Side-chain changes in a minibinder directed at a RidA family protein

The target is a RidA family protein. Its site combines a partly hydrophobic helix face with neighbouring loops and short helical segments that present backbone groups and several aspartates.

Target sequence: MTHQAKFSMVDAAPTPVGPFSHAAEADGWVFLTGQMPTHPDDDNAPLPDGIAAQTRRVMDNLIIVLTGLGLTLDHVVSVRIFLTEFKRDYDAMNAVYRSYFAPKPLPARTCIGVTALARDALVEIDFVARRP

Starting minibinder, 74 residues: DEEEWKKKYREIFRKAVKVQIEYYRSGDSDPELKARLRQVLQELYRLAAQSPDPEDRKKRIEAVRGLLKDVLNQ

Computed backbone of the complex, before any changes:
């Protein structure tokens, strides 16, 4: 029995900003690439203004990838969040993030400040999901 | 033609994602959004079954079945 990873692209998801697949899957574990707040239909569109709009876009982009793989937020087990302005943006980012999961249980999470993200984004998020 | 089918599938897929996001933000509790989500996913399933490539068709059907199963189990 082989444990080869399967790499997937989802048509409706944003064009990758670098050299990666939208997702990788092995043994029922699905690793979604980190999503930027880029427009899923227009690579040249400016990013939304501010952390609240950018967090919504990133979450929506991750949901596009999940949906293309037949998964929902209920399958998400682990989340990483990267902020370039951690102290300024943490609370507003959390308000948007929580609104996608409440009142359901929250996944495990790491949230850290970083020096910079691609496209001068304020936020990047990735998911690990589990197929049922 | 395959290009026309693909454009239609993407259109309905985007609609499904929109309704799914609205449903998530309702706390998975709005019966009108649940019914609308089920309806748009059933339409997407019918389109997935029309994919001209057998491997592509199988992948799309499997994905939409997963989504329908989750909606019906809530």
């Amino acid at each position: 029995m082989t444990h080869q990873a399967k790499f997937s692209m989802v048509d409706a998801a944003p064009t990758p900003v670098g050299p990666f697949s939208h997702a990788a899957e092995a043994d029922g574990w699905v690793f979604l690439t980190g999503q930027m707040p880029t427009h899923p239909d227009d690579d040249n569109a400016p990013l939304p203004d501010g952390i609240a709009a950018q967090t919504r876009r990133v979450m929506d982009n991750l949901i596009i990838v999940l949906t293309g793989l037949g998964l929902t937020l209920d399958h998400v087990v682990s989340v990483r969040i990267f902020l370039t302005e951690f102290k300024r943006d943490y609370d507003a980012m959390n308000a948007v993030y929580r609104s996608y999961f409440a009142p359901k249980p929250l996944p495990a999470r790491t949230c850290i400040g970083v020096t910079a993200l691609a496209r001068d984004a304020l936020v990047e998020i990735d998911f690990v999901a589990r197929r049922p | 033609d395959e290009e026309e089918w693909k454009k239609k599938y993407r259109e309905i897929f985007r609609k499904a994602v929109k309704v799914q996001i609205e449903y998530y933000r309702s706390g998975d509790s709005d019966p009108e959004l649940k019914a609308r989500l089920r309806q748009v996913l059933q339409e997407l399933y019918r389109l997935a079954a029309q994919s001209p490539d057998p491997e592509d068709r199988k992948k799309r059907i499997e994905a939409v079945r997963g989504l329908l199963k989750d909606v019906l189990n809530q």

All structures and binding outcomes here come from computation, not experiment.

In the starting model, binder helix 1 lays Phe13, Val17, Ile21 and Tyr24 along the surface around target Ile63, Ile64 and Thr67, while helix 3 contributes Arg60 and Leu67. Each trial modifies the incumbent, the best design so far, and is compared with it. Residues belong to the binder unless marked as the target's.

1. Phe13→Tyr with Gly27→Ser gives a far poorer predicted binder. Tyr13 hydrogen-bonds to the backbone of target Ile64 and Gly68 but stops packing against that isoleucine. Loop residue Ser27 meets target Pro103, while Tyr24 loses its contact with target Ile63 and its hydrogen bond to target Leu73. Accommodating the new hydroxyls may shift helix 1.

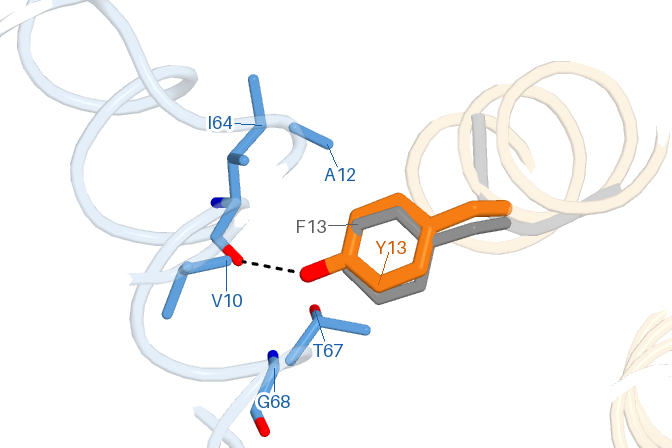
Phe13→Tyr, with the old side chain gray, the new one orange, and target residues including Ile64, Thr67 and Gly68 blue. Only one of the repeated predictions is pictured each time, with dashes for its possible hydrogen bonds; a bond that most other predictions lack is treated as absent in the text.

2. Tyr24→Arg with Asp70→His is superior by the score, and both changes are carried forward. Arg24 gives up packing on target Ile63 and Thr72 but forms a salt bridge with target Asp74 and a hydrogen bond to the target Tyr100 backbone. In helix 3, where Asp70 made little contact, His70 hydrogen-bonds to target Thr72 and Asp74 and rests against target His75. Both plausibly suit this acidic spot, one adding a positive charge and the other removing a negative one.

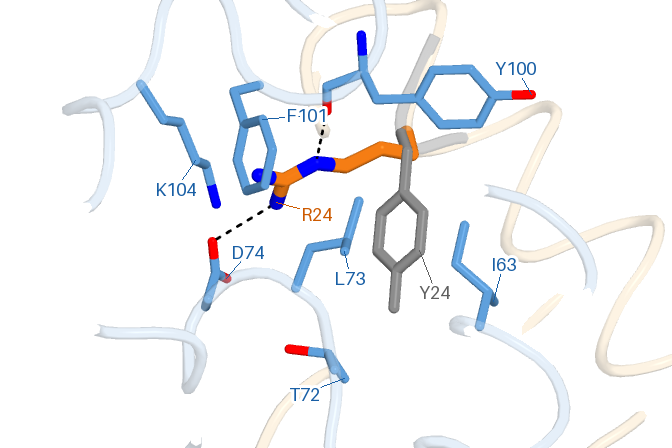
Tyr24→Arg beside target Leu73, Asp74 and Tyr100.

3. Arg10→Glu with Arg60→Tyr is inferior by the score. In the incumbent, Arg10 of helix 1 pairs with target Asp41 and hydrogen-bonds to the target Asp11 backbone. Glu10 instead brings a like charge near Asp11, and Tyr60 forfeits a salt bridge to that same target residue. Binder Lys6 picks up the pairing, apparently without restoring the charge balance.

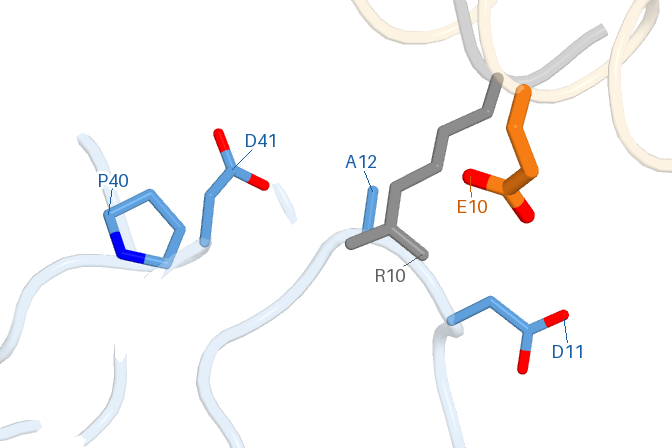
Arg10→Glu near target Asp11 and Asp41.

4. Combining Gln20→Pro and Ala63→Gln makes a much poorer predicted binder. Position 20 loses its hydrogen bond to target Thr67, although Gln63, in helix 3, gains contacts with target Gly68 and Leu69. Proline lacks a backbone amide hydrogen and may distort helix 1, but the two effects are not separated.

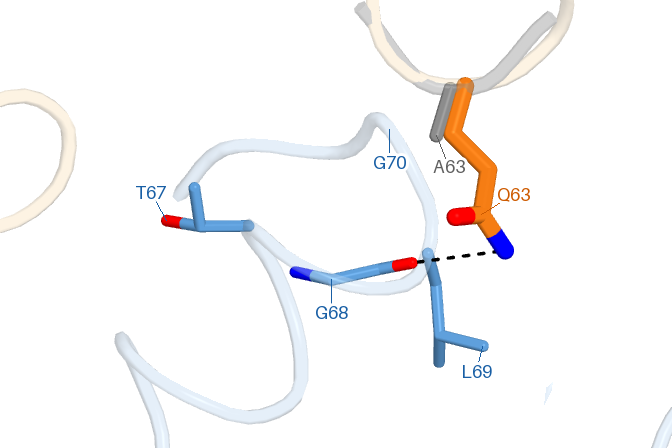
Ala63→Gln beside target Gly68 and Leu69.

5. Arg10→His with Ala63→Leu is far inferior by the score. His10 lies against target Asp11 and Ala12 without arginine's salt bridge or hydrogen bond. Leu63 packs against target Leu69, which alanine only grazed. Lost polar contacts or crowding at position 63 could be responsible.

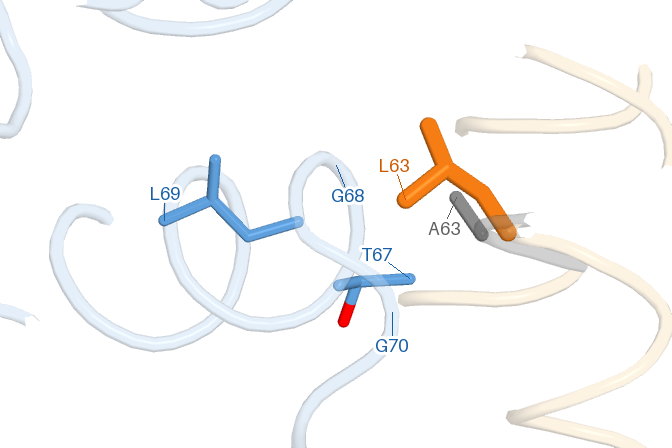
Ala63→Leu facing target Thr67 through Gly70.

6. Arg24→Lys with Arg25→Asn leaves the score about level, and the incumbent stays. Lys24 keeps the salt bridge to target Asp74 and settles against target Tyr100 and Phe101. Asn25 drops a hydrogen bond to target Tyr100, which suggests that this bond is dispensable.

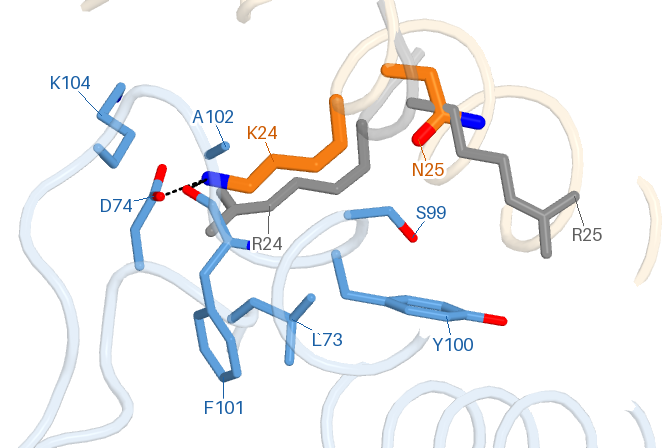
Arg24→Lys and Arg25→Asn near target Asp74, Tyr100 and Phe101.

7. Phe13→Tyr with Arg24→Lys yields a poorer predicted binder. Tyr13 again hydrogen-bonds to the backbone of target Ile64 and Gly68, and Lys24 still pairs with target Asp74. Since trial 6 tolerates Lys24, tyrosine is the likelier cause. Its new bonds may not repay the cost of stripping water from the hydroxyl.

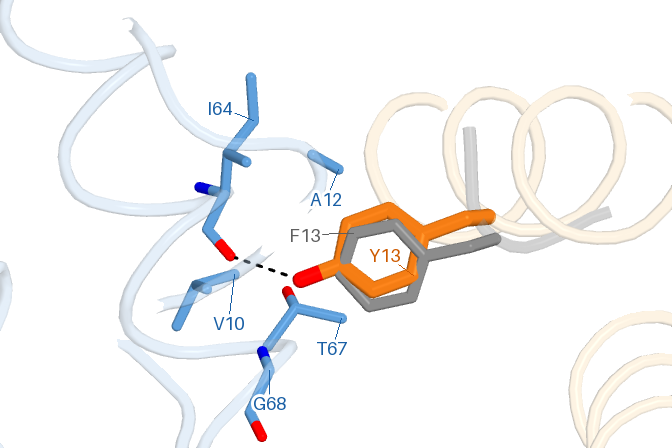
Phe13→Tyr among target Ala12, Ile64, Thr67 and Gly68.

8. With Asp28→Glu and Gln74→Ser, predicted binding is essentially unchanged, and neither is kept. In the loop after helix 1, Glu28 reproduces both the salt bridge to target Lys104 and the like-charge approach to target Asp74. The binder's terminal Ser74 loses a hydrogen bond to that aspartate, seemingly at little cost.

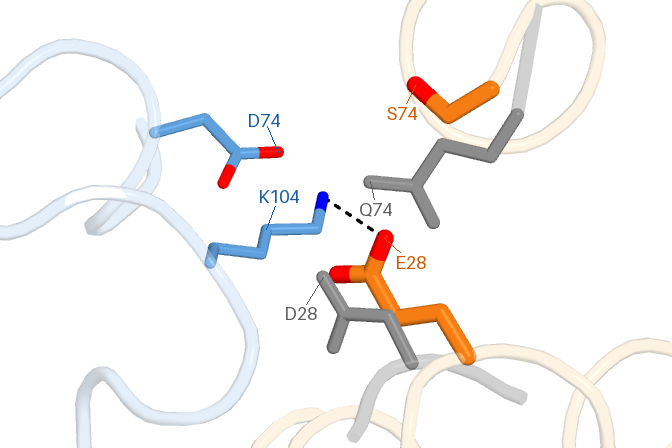
Asp28→Glu and Gln74→Ser with target Asp74 and Lys104.

9. Arg10→Lys with Leu67→Ile is comparable by the score and is not adopted. Lys10 loses a backbone hydrogen bond but preserves the salt bridge to target Asp41. Ile67 still touches target Thr67 and Gly70, though no longer Leu71. Conserving charge and hydrophobicity appears sufficient here.

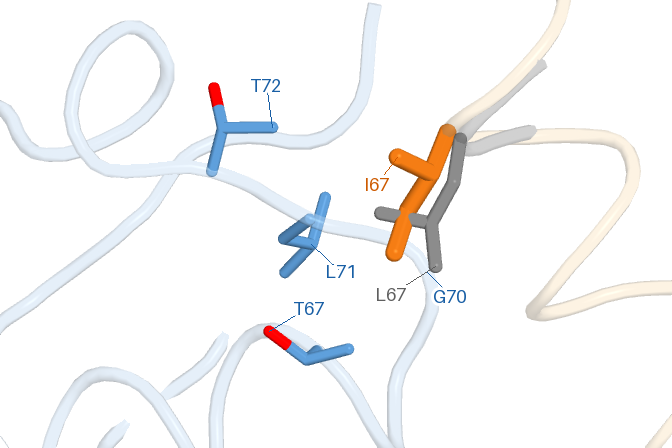
Leu67→Ile against target Thr67, Gly70 and Leu71.

10. Gln20→Met with Arg24→Gly gives a roughly equal predicted binder, so the incumbent stands. Met20 replaces a hydrogen bond to target Thr67 with packing, and Gly24 abandons the salt bridge to target Asp74. New packing, including Ile21 against target Tyr100, may compensate, or Arg24 may matter less than its contacts imply.

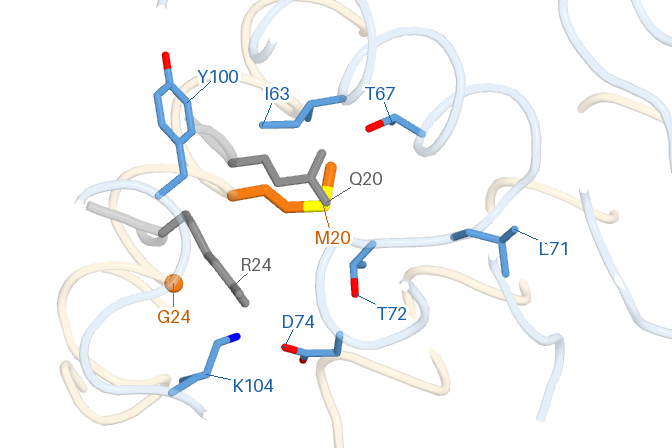
Arg24→Gly and Gln20→Met near target Thr67, Asp74 and Tyr100.

11. Phe13→Pro with Arg24→Lys proves greatly inferior by the score. Pro13 reaches only target Ala12, leaving target Thr67 and Gly68, and Val17 also parts from that threonine. Lys24 retains its salt bridge, so the missing ring and a disturbed helix are the probable causes.

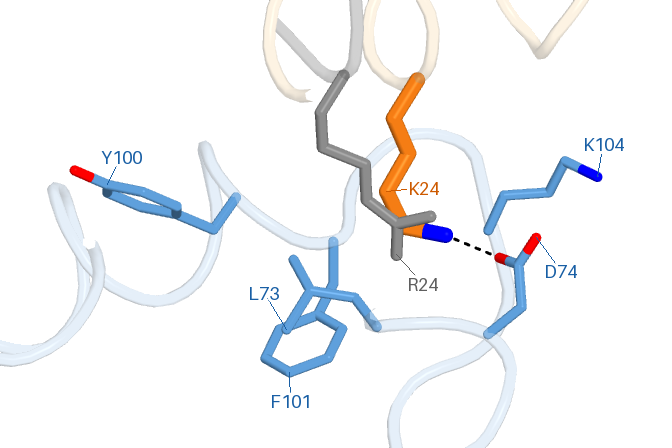
Arg24→Lys beside target Leu73, Asp74 and Phe101.

12. Arg10→Glu with Leu67→Gly produces a far poorer predicted binder. Glu10 again exchanges attraction to target Asp41 for repulsion from target Asp11. Gly67 removes the packing against target Thr67, Gly70 and Leu71, and its flexibility may also loosen helix 3.

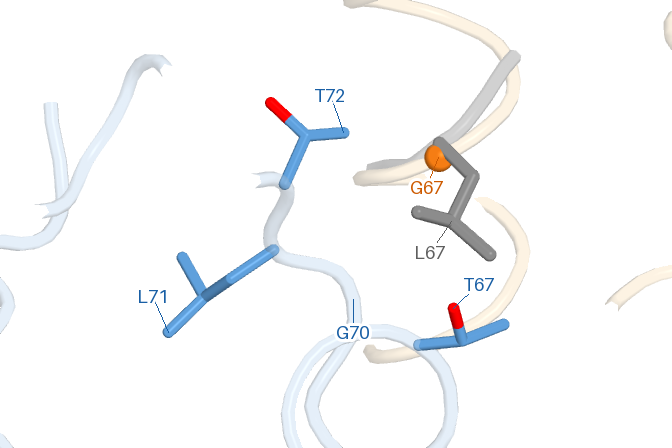
Leu67→Gly opposite target Thr67, Gly70 and Leu71.

13. Arg10→Trp with Arg25→Met scores about the same, and neither is retained. Trp10 rests on target Ala12 and Met25 on target Ser99 and Tyr100, both in place of polar interactions. The salt bridge from position 10 thus seems replaceable when packing is gained.

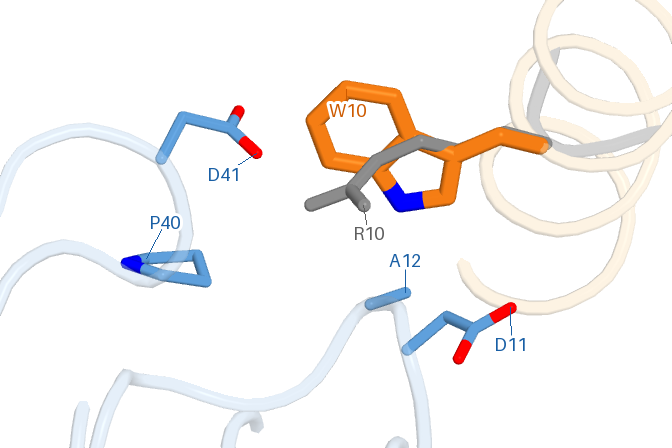
Arg10→Trp near target Asp11, Ala12 and Asp41.

14. Arg14→Tyr with Val17→Ile makes a better predicted binder, which becomes the incumbent. In helix 1, Tyr14 trades a salt bridge with target Asp41 for hydrogen bonds to that residue and the target Ala12 backbone, and packs against target Ile64. Ile17 keeps valine's contacts and extends to target Ile63. Nearby, Gln20 moves from target Thr67 to Thr72. Fuller coverage of the two target isoleucines may explain the gain, though neither change is tested alone.

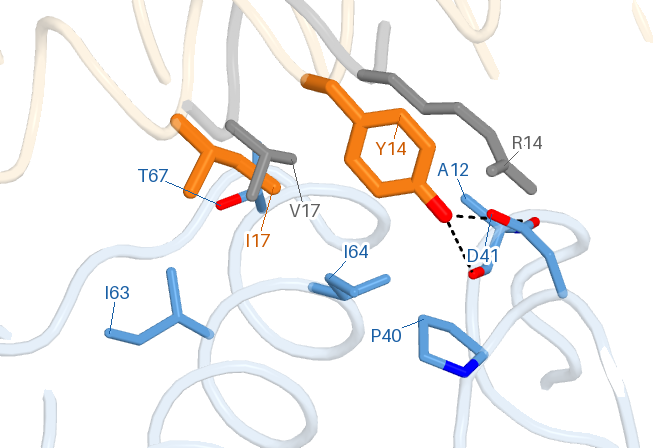
Val17→Ile and Arg14→Tyr with target Ala12, Asp41, Ile63 and Ile64.

15. Arg10→Ala with Arg24→Lys is inferior by the score. Ala10 gives up contacts with target Asp11, Ala12 and Asp41 and makes no stable replacement. Lys24 holds target Asp74 but lacks arginine's hydrogen bonds to the backbone of target Tyr100 and Phe101. Either loss could contribute.

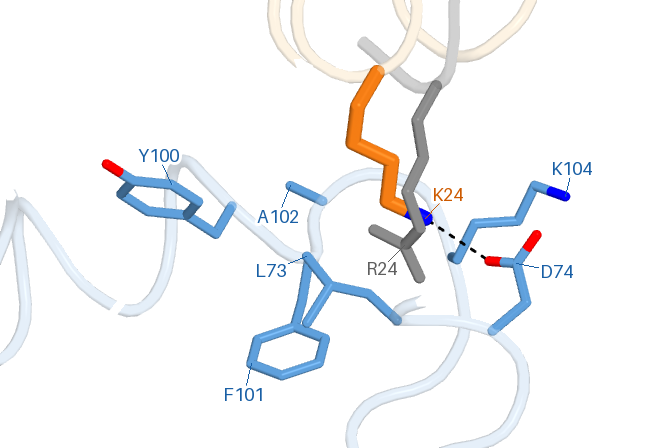
Arg24→Lys near target Asp74, Tyr100 and Phe101.

16. Ile21→Met with Asp28→Tyr is superior by the score, and both are carried forward. Met21 maintains contact with target Ile63 and also reaches target Leu73. Tyr28 sacrifices the salt bridge to target Lys104 but still lies against it, and hydrogen-bonds to target Asp74. Added packing and relief of the repulsion that Glu28 preserved in trial 8 are both plausible reasons.

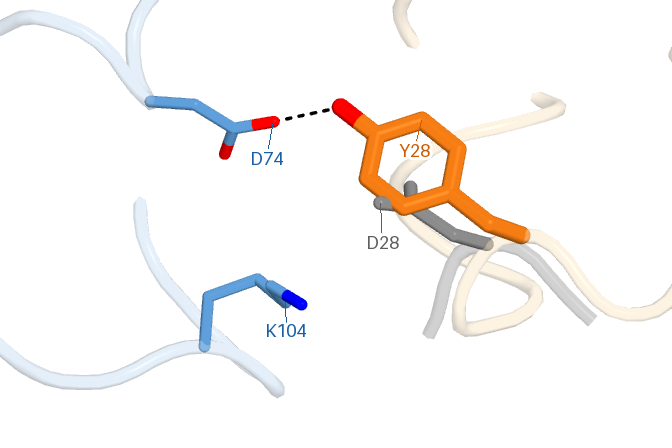
Asp28→Tyr beside target Asp74 and Lys104.

17. Ile17→Thr with Arg25→Leu results in a poorer predicted binder. The smaller, polar Thr17 keeps target Ile63 but loses target Ile64 and Thr67. Position 25 only brushes the target before and after, so reduced hydrophobic packing at position 17 is the likelier explanation.

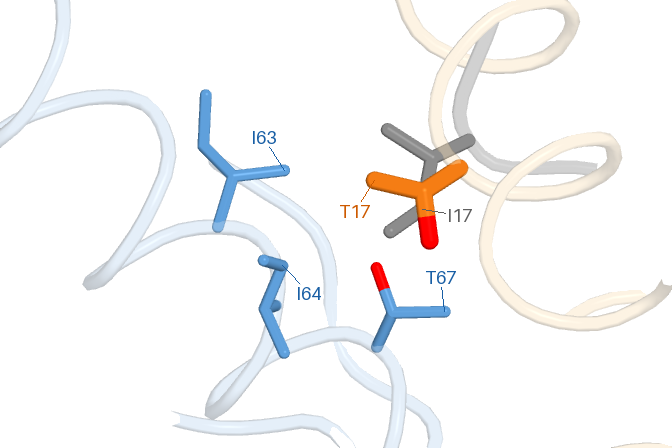
Ile17→Thr facing target Ile63, Ile64 and Thr67.

18. Lys59→Phe with Ala63→Tyr is inferior by the score. In helix 3, Phe59 swaps a hydrogen bond to the target Met9 backbone for packing on target Lys6. Tyr63 touches target Gly70 as well as Leu69. The contacts do not clearly explain the decline, although bulk at position 63 is again suspect.

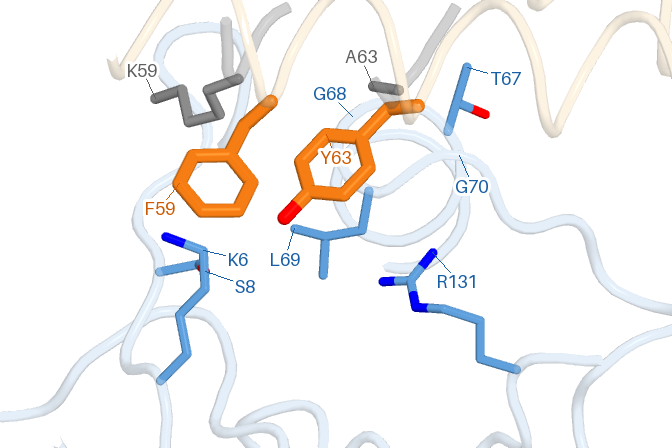
Ala63→Tyr and Lys59→Phe near target Lys6, Leu69 and Gly70.

The best design overall is that of trial 16, a far better predicted binder than the start, with a confidently modelled interface. It carries Arg14→Tyr, Val17→Ile, Ile21→Met, Tyr24→Arg, Asp28→Tyr and Asp70→His.

Final sequence: DEEEWKKKYREIFYKAIKVQMEYRRSGYSDPELKARLRQVLQELYRLAAQSPDPEDRKKRIEAVRGLLKHVLNQ

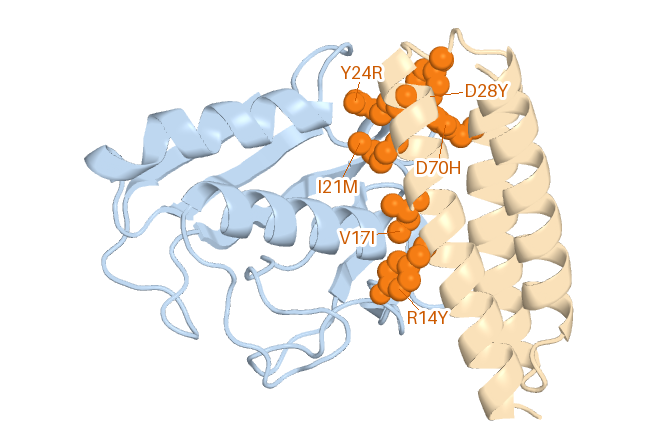
The final complex, with the target pale blue, the binder pale orange, and side chains that differ from the start as orange spheres.

The predictions favor a hydrophobic stripe on helix 1, with Phe13, Tyr14, Ile17 and Met21 covering target Ile63, Ile64, Thr67 and Leu73. An aliphatic side chain at position 67, leucine or isoleucine, supports it from helix 3. Around target Asp74 they favor positive or neutral hydrogen-bond donors, here Arg24, Tyr28 and His70, though paired changes leave their individual shares uncertain. Arg10 and Arg60 complement target Asp41 and Asp11, with lysine or tryptophan also tolerated at position 10. Binder positions 25 and 74 appear permissive.

The predictions disfavor designs with acidic side chains facing the target's aspartates, proline within helix 1, tyrosine at position 13, threonine at 17, glycine at 67, or a bulky replacement for Ala63.